Client: The target is an FHA domain-containing protein from Streptosporangiales.

Target sequence: MPAGGAEEPPREPVSLIRKHPKRRPGGPRVLGVNCKNEHFNDPRAHYCAVCGISMLQLTLSPFHGPRPPLGVLLLDDGQAVPLEDDHLIGRRPERAPEVAEGRAHPLRMTDAEESISRRHVLVRLEEWRVTVVDLGSANGTAVRAPGAADFVRLPPDTPAELAPGATVRVGLSRTFRFESNRKV

Starting minibinder: LPPGWFREFLANYPRMYRLFVEQLVRKFGISEEQAEPLIAKVSDEELERLMAEFIRDMFRRNEREARGERPQ

Predicted complex (target, then binder):
């Protein structure tokens, strides 16, 4: 009797090879813990970012899991961009090495003055933190802390952590705001 | 954006959802009890336009607060 044949190996399972746009499938893996309601969190968090339950009685076993979006970028033109991974901001971000190598999503920003460099600022997610790095742009990147009146210029190539509610000016006129999804 | 993205966004960002509801209440003179079913009923395209306007309005308000101006 023939062995059960075999045949019909699956034609490449869809989950292994995907013909999708150049977005990164799945979030990067980070060390985290689940709250009692199974929401994945920063292992250092005192409260679950989703449901607010205390994390002081950690159950746990930290594990590597897919990082949830850490928040959202709100652009001054009304766009909302989930922060699932790093974003390269500029006038022509698609050509940046970070985007070409799949390490960052492109986020195109332009203005009439053409004040935004082709590769201007990187929004970088480092584990559970959100930072920005000005990439030596011609007109600079500045941050206004939540509640502050003034923008403060970033030194080039120097990571700066964003607090929730901070506004970032890219070049001379365009801005975005970082908002976290922490429940309060 | 994929269809339904803003609905998923609002579900994952409860603080933004509350602020969005408050804006709808203020802009349209409705109650929260009226705003939430409205969000559920509008098309994804209509929700996208409402969200874009909400975001632009947030930047206008932030500009006023940064100047320290308090209208009567």
């Amino acid at each position: 009797m023939p062995a059960g044949g075999a045949e019909e190996p699956p034609r490449e399972p869809v989950s292994l090879i995907r013909k999708h746009p150049k977005r990164r499938p799945g979030g990067p893996r980070v060390l985290g813990v689940n709250c009692k309601n199974e929401h994945f969190n920063d292992p250092r968090a005192h409260y679950c970012a989703v449901c607010g339950i205390s994390m002081l009685q950690l159950t746990l076993s930290p594990f590597h899991g897919p990082r949830p979006p850490l928040g959202v970028l709100l652009l001054d033109d009304g766009q909302a961009v989930p922060l699932e991974d790093d974003h390269l901001i500029g006038r022509r971000p698609e050509r940046a090495p970070e985007v070409a190598e799949g390490r960052a999503h492109p986020l195109r920003m332009t203005d009439a003055e053409e004040s935004i460099s082709r590769r201007h600022v990187l929004v970088r997610l480092e584990e559970w933190r959100v930072t920005v790095v000005d990439l030596g742009s011609a007109n600079g990147t500045a941050v206004r802390a939540p509640g502050a009146a003034d923008f403060v210029r970033l030194p080039p190539d120097t990571p700066a952590e964003l607090a929730p509610g901070a506004t970032v000016r890219v070049g001379l006129s365009r801005t975005f705001r970082f908002e976290s999804n922490r429940k309060v | 954006l994929p269809p339904g993205w803003f609905r998923e966004f609002l579900a994952n960002y409860p603080r933004m959802y509350r602020l969005f509801v408050e804006q709808l209440v203020r802009k349209f003179g409705i109650s929260e009890e009226q705003a939430e079913p409205l969000i559920a009923k509008v098309s994804d395209e209509e929700l996208e336009r409402l969200m874009a306007e909400f975001i632009r309005d947030m930047f206008r308000r932030n500009e006023r607060e940064a100047r320290g101006e308090r209208p009567q």

The structures here are modeled, so every effect on binding is a prediction rather than a measurement.

The first mutant is N62E. The binder's Asn62, on helix 4, hydrogen-bonds to the target's Arg177. Is predicted binding lower or higher after this mutation?

Consultant: Higher. Glu62 rests against Arg177 and forms a salt bridge with it. A negative carboxylate probably suits that positive side chain better than a neutral amide does. N62E is carried forward.

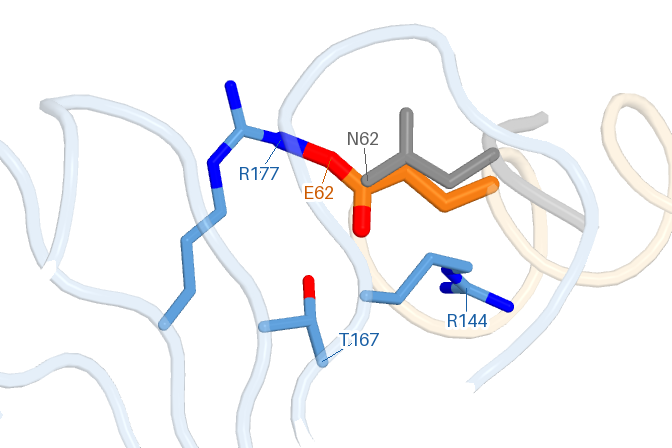
N62E near the target's Arg144, Thr167 and Arg177, with the old side chain gray, the new one orange and target residues blue. The close-ups each come from a single predicted structure, whose polar contacts are dashed; some don't hold up in repeat predictions, and the text doesn't count them.

Client: The binder's Arg56, also on helix 4, lies against the target's Asp77 and hydrogen-bonds to its backbone. Would you call R56P a stronger or weaker binder?

Consultant: Much weaker, by prediction, and no reliable bound arrangement emerges. Proline cannot donate that hydrogen bond and tends to disrupt helices, so both the contact and its support may suffer. Arg56 stays.

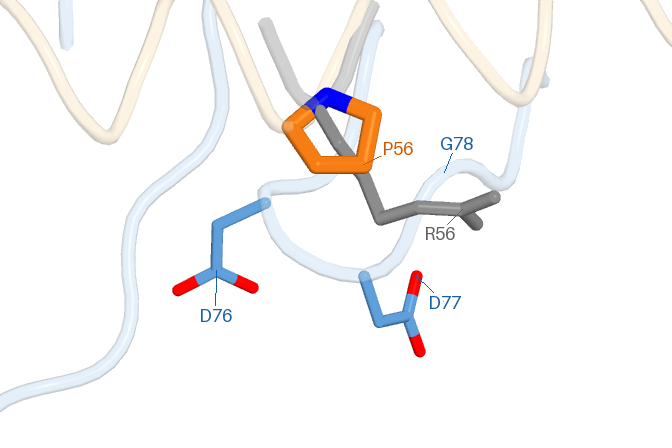
R56P beside the target's Asp76, Asp77 and Gly78.

Client: Met58, on the same helix, touches the target's Leu74 and Arg177. True or false: with M58W, the binder no longer binds as well as the best design so far.

Consultant: True, it is predicted to bind far less well. Trp58 keeps both partners and also reaches the target's Glu179, so the contacts don't explain the loss. The large, rigid ring may be hard to accommodate. Met58 is retained.

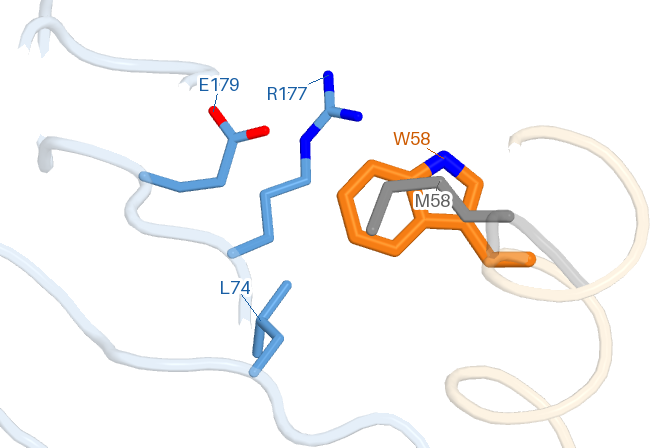
M58W with the target's Leu74, Arg177 and Glu179.

Client: Phe59 on helix 4 covers the target's Leu74, Leu75, Asp76, Thr175, Phe176 and Arg177. What happens to binding in the F59Q mutant?

Consultant: It likely drops sharply, and the binder has no dependable placement on the target. A flexible, polar glutamine is presumably a poor substitute for a flat hydrophobic ring spanning these strands. Phe59 stays.

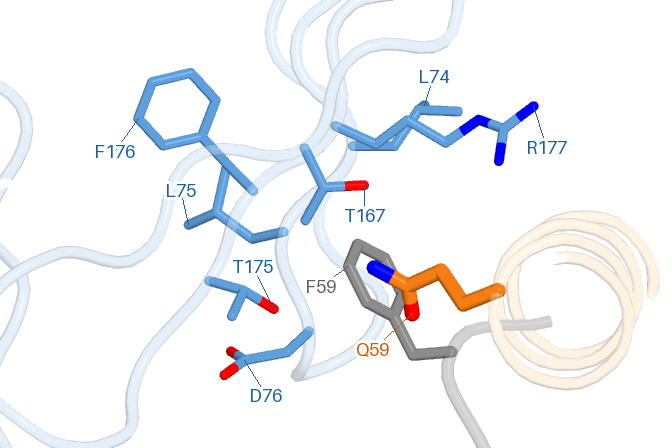
F59Q among target residues including Leu74, Asp76, Phe176 and Arg177.

Client: Tyr13, in the binder's loop after helix 1, touches the target's Asn181, while Met58 meets the target's Leu74 and Arg177. Any binding benefit from Y13K+M58E?

Consultant: No predicted benefit, and no harm. The binder shifts, with Lys13 forming a salt bridge to the target's Glu179 and a hydrogen bond to its Ser180 backbone, while Glu58 has no lasting contact. The binder's Phe9 now meets Glu179 too, and its Asn12 hydrogen-bonds to the target's Asn181 backbone. Gains may offset losses, but the mutations' effects can't be separated. Neither is kept.

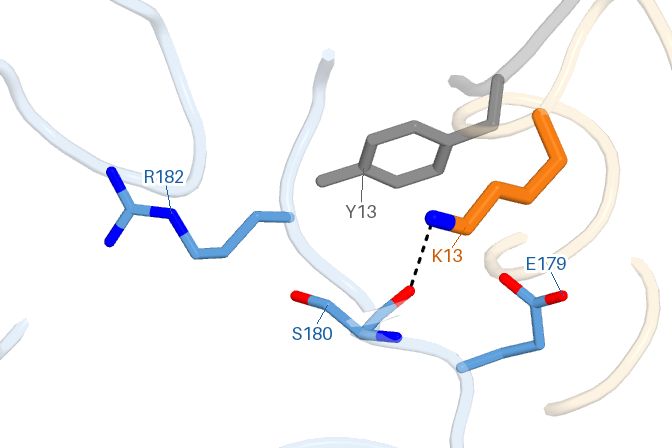
Y13K near the target's Glu179, Ser180 and Arg182, with the old binder laid onto the new pose.

Client: Phe6, on the binder's helix 1, leans on the target's Ala80. Is binding lower or higher after F6M?

Consultant: Neither; it is predicted to be essentially the same. Met6 makes no consistent contact with the target, which suggests that touching Ala80 from here contributes little. The design keeps Phe6.

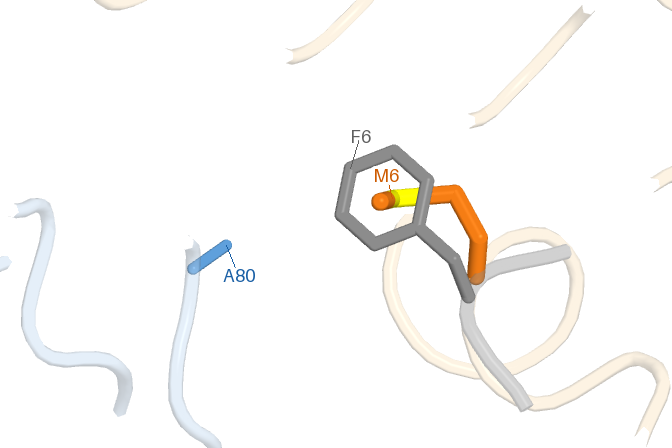
F6M beside the target's Ala80.

Client: Y13E+R56Y replaces the tyrosine touching the target's Asn181 and the arginine bonded to its Asp77 backbone. Would you call the result stronger or weaker?

Consultant: Far weaker, in the prediction, with no trustworthy complex to inspect. Glu13 might be repelled by the target's Glu179, and Tyr56 might fail to reproduce the backbone bond. Either or both could be responsible, and the pair is dropped.

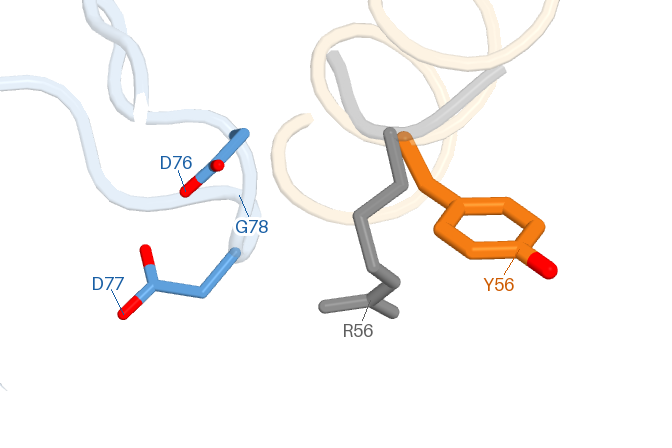
R56Y near the target's Asp76, Asp77 and Gly78, with the mutant laid onto the earlier design's pose.

Client: On helix 4, Ile55 sits against the target's Leu74 and Gly78, next to where Arg56 holds the target's Asp77. True or false: I55Y+R56V binds less well than the best design so far.

Consultant: True, and the predicted loss is large. The model finds no convincing way to seat the binder. Tyrosine may crowd the space at 55, and valine's side chain cannot hydrogen-bond, but the blame can't be assigned to one. Neither is adopted.

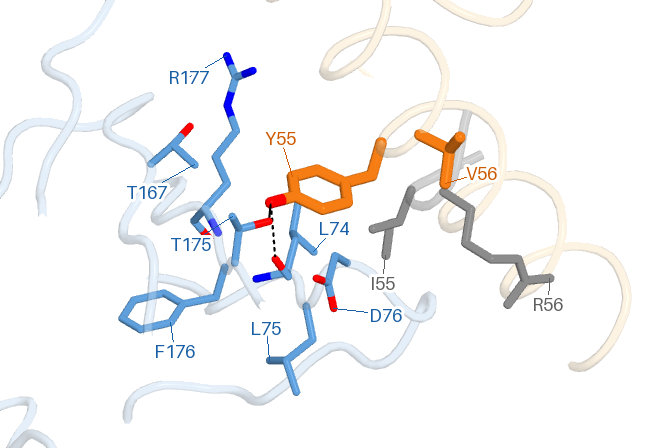
I55Y+R56V with target residues including Leu74, Leu75, Asp76 and Arg177.

Client: I55L swaps that same isoleucine, against the target's Leu74 and Gly78, for its isomer. What happens to binding?

Consultant: It likely falls a long way. Leu55 still touches both, but the binder's Met58 loses the target's Arg177, and its Phe59 loses the target's Thr175. Leucine branches farther from the backbone, which may nudge the neighboring packing out of place. Shape appears to matter beyond hydrophobicity, and Ile55 stays.

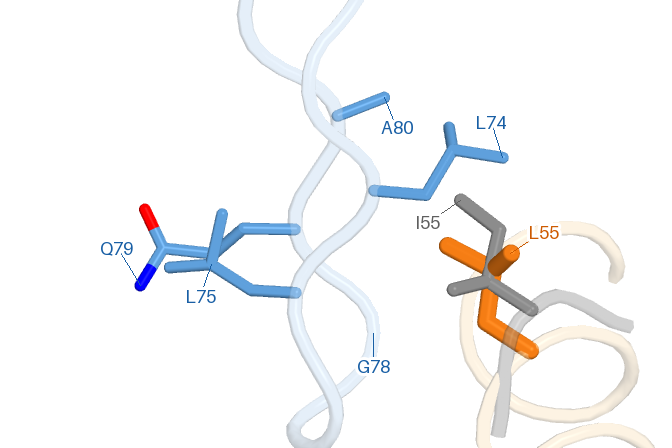
I55L with the target's Leu74, Leu75, Gly78, Gln79 and Ala80.

Client: Ala66 on helix 4 only grazes the target's Arg144, and Arg56 bonds to the target's Asp77 backbone. Any binding benefit from R56P+A66F?

Consultant: None. It's a severe predicted liability, and the binder's position becomes uncertain. R56P does this by itself, so the proline is probably enough to explain it, and we learn little about Phe66. Both are set aside.

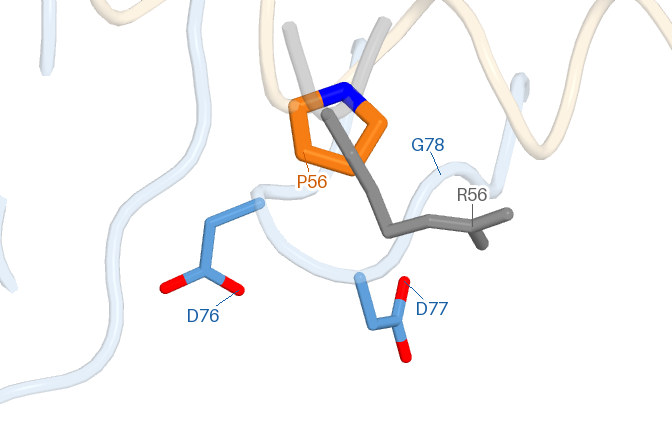
R56P by the target's Asp76, Asp77 and Gly78, with the mutant laid onto the earlier design's pose.

Client: Trp5, on the binder's helix 1, rests on the target's Ala80 and Pro82. Is binding lower or higher after W5F?

Consultant: Higher, according to the prediction. Phe5 keeps Pro82 and trades Ala80 for the target's Val72. The smaller ring, which lacks tryptophan's polar NH, may fit this hydrophobic strand surface better. W5F joins N62E in the best design so far.

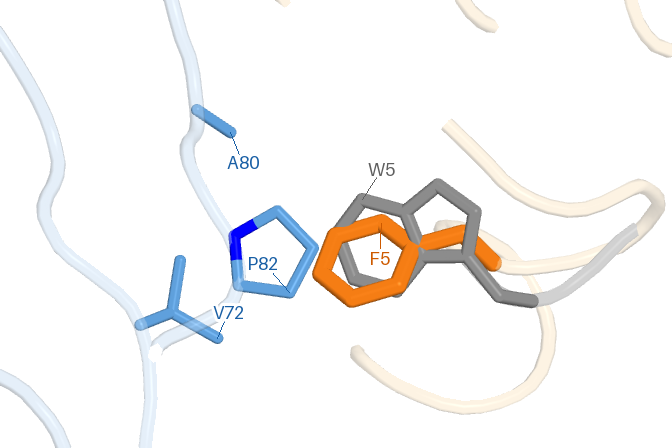
W5F with the target's Val72, Ala80 and Pro82, with the old binder laid onto the new pose.

Client: The binder's Gln23, on helix 2, has no regular target contact, and Ala52 on helix 4 touches the target's Gly78. Would Q23F+A52R make a stronger or weaker binder?

Consultant: Stronger, as modeled. Phe23 has no regular contact either, and Arg52 still touches Gly78, so the contacts leave the gain unexplained. A positive charge in the region of the target's Asp77 could help, as could a change in the binder's own packing, but neither mutation can be credited alone. Both are carried forward.

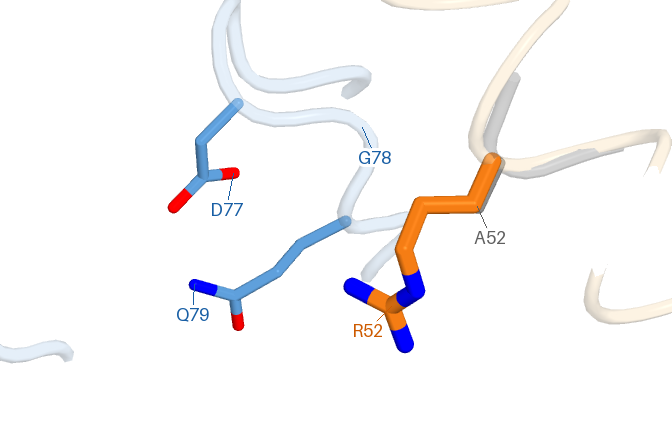
A52R beside the target's Asp77, Gly78 and Gln79.

Client: Glu8 on helix 1 just brushes the target's loop residues Val14, Ser15 and Leu16. True or false: with E8N, binding falls below that of the best design so far.

Consultant: False; it is expected to bind about as well. Asn8 has no persistent target contact, so that glancing touch seems dispensable. Glu8 remains.

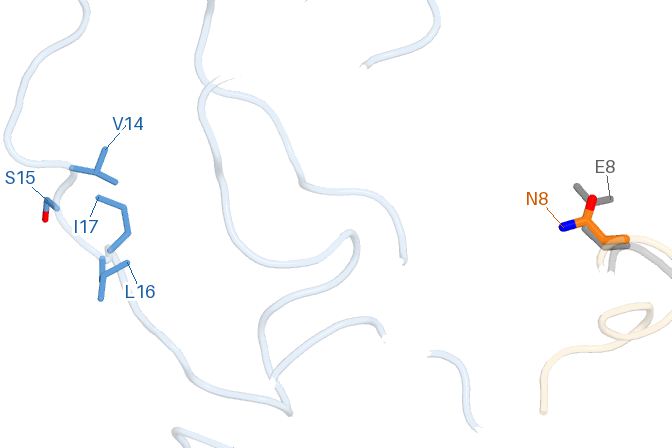
E8N near the target's Val14, Ser15, Leu16 and Ile17.

Client: Its neighbor Phe9 lies against the target's Val72 and Leu74. What happens to binding in the F9N mutant?

Consultant: It likely goes down steeply. Asn9 no longer holds the target, and the binder's Phe5 loses Val72. The binder's Met16 picks up Leu74, apparently without making up the difference. A small polar side chain probably leaves this hydrophobic patch poorly covered. Phe9 stays.

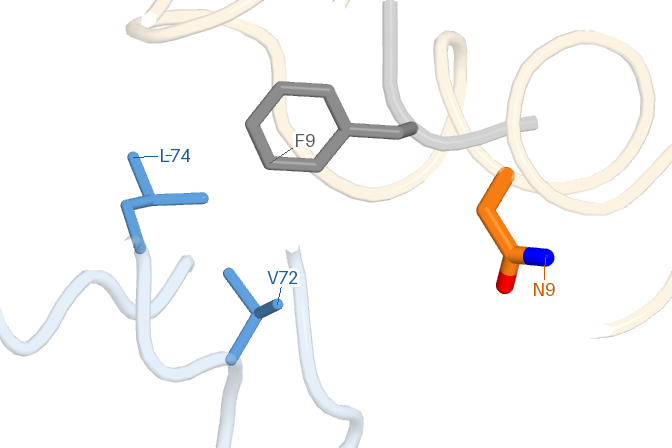
F9N with the target's Val72 and Leu74.

Client: Glu63, on the binder's helix 4, has no stable contact with the target. Any binding benefit from E63Q?

Consultant: No benefit and no harm are predicted. Gln63 doesn't engage the target either. Unlike the charge at 62, this one has no steady partner across the interface, which may be why removing it matters little. The mutation isn't kept.

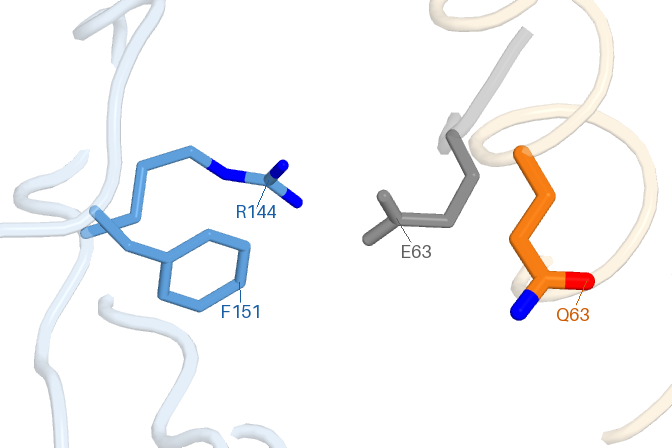
E63Q with the target's Arg144 and Phe151.

Client: Back at the binder's Phe9, which covers the target's Val72 and Leu74, is binding lower or higher after F9E?

Consultant: Much lower, by prediction. Glu9 only skims Val72, the binder's Phe5 loses that valine, and its Tyr13 loses a contact with the target's Glu179. As with asparagine, the missing hydrophobic ring is the likely cause, and burying a charge here would add a cost. Phe9 is retained.

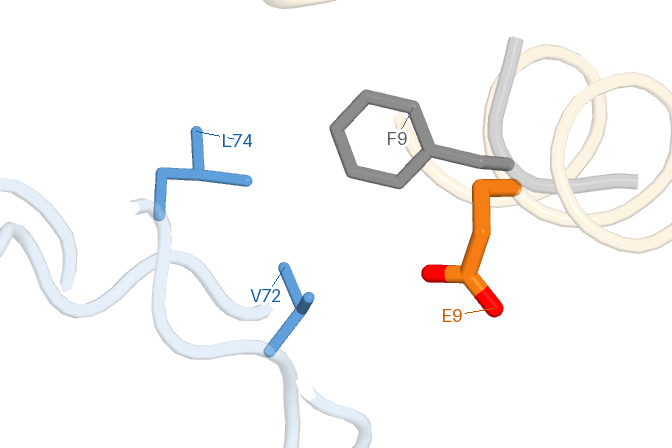
F9E with the target's Val72 and Leu74.

Client: The binder's Phe59 spans the target's Leu74 to Asp76 and Thr175 to Arg177, and its Glu62 forms the salt bridge with Arg177. Would you call F59I+E62H stronger or weaker?

Consultant: Far weaker, as predicted. Ile59 reaches only Leu74, while His62 touches and hydrogen-bonds to Arg177 without a salt bridge. The binder's Phe5 and Tyr13 also lose the target's Val72 and Glu179, respectively. Reduced packing and lost charge pairing could each contribute, and neither mutation is kept.

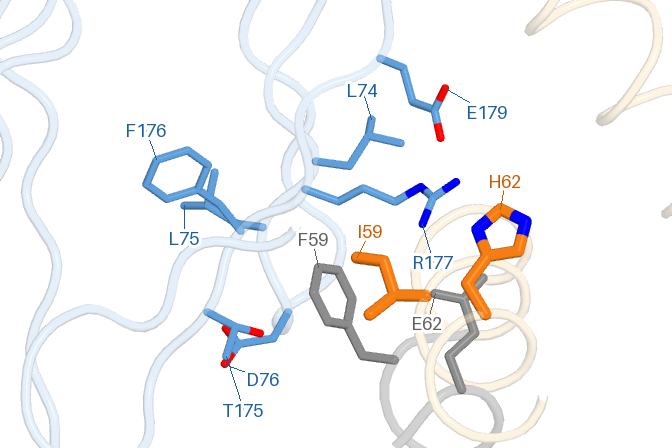
F59I+E62H with target residues including Leu74, Phe176, Arg177 and Glu179.

Client: Which design is best overall?

Consultant: The one carrying W5F+Q23F+A52R+N62E. It is predicted to bind far better than the start, and its interface is modeled with confidence.

Final sequence: LPPGFFREFLANYPRMYRLFVEFLVRKFGISEEQAEPLIAKVSDEELERLMREFIRDMFRREEREARGERPQ

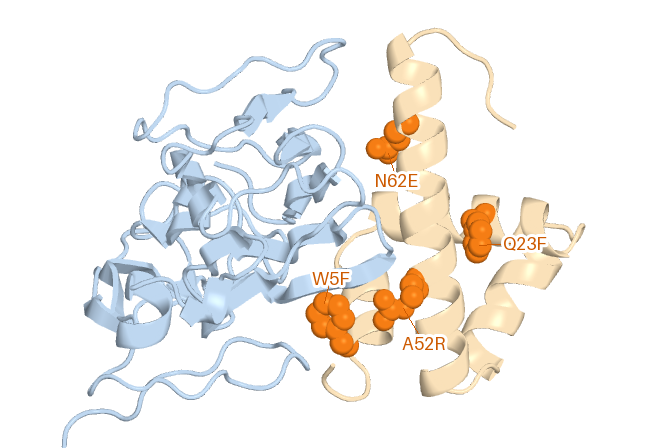
The whole final complex, with the target pale blue, the binder pale orange and side chains that differ from the start as orange spheres.

Client: So what does this target want from a binder?

Consultant: The predictions favor well-fitted hydrophobic side chains over its strands. The binder's Phe5 covers the target's Val72 and Pro82, Phe9 covers the target's Val72 and Leu74, Ile55 meets the target's Leu74 and Gly78, and Phe59 bridges the target's segments around Leu74 and Phe176.

Around that core, they favor Arg56 for its hydrogen bond to the target's Asp77 backbone, though its only lone substitution is proline, and an acidic residue at 62 facing the target's Arg177. Phe23 and Arg52 are favored as a pair. Binder positions 6, 8 and 63 tolerate the mutations tried, as do 13 and 58 when changed together to lysine and glutamate.

They argue against polar replacements at binder positions 9 and 59, proline at 56 and tryptophan at 58. They also warn against assuming a similar side chain will fit, since even leucine in place of Ile55 carries a large predicted cost.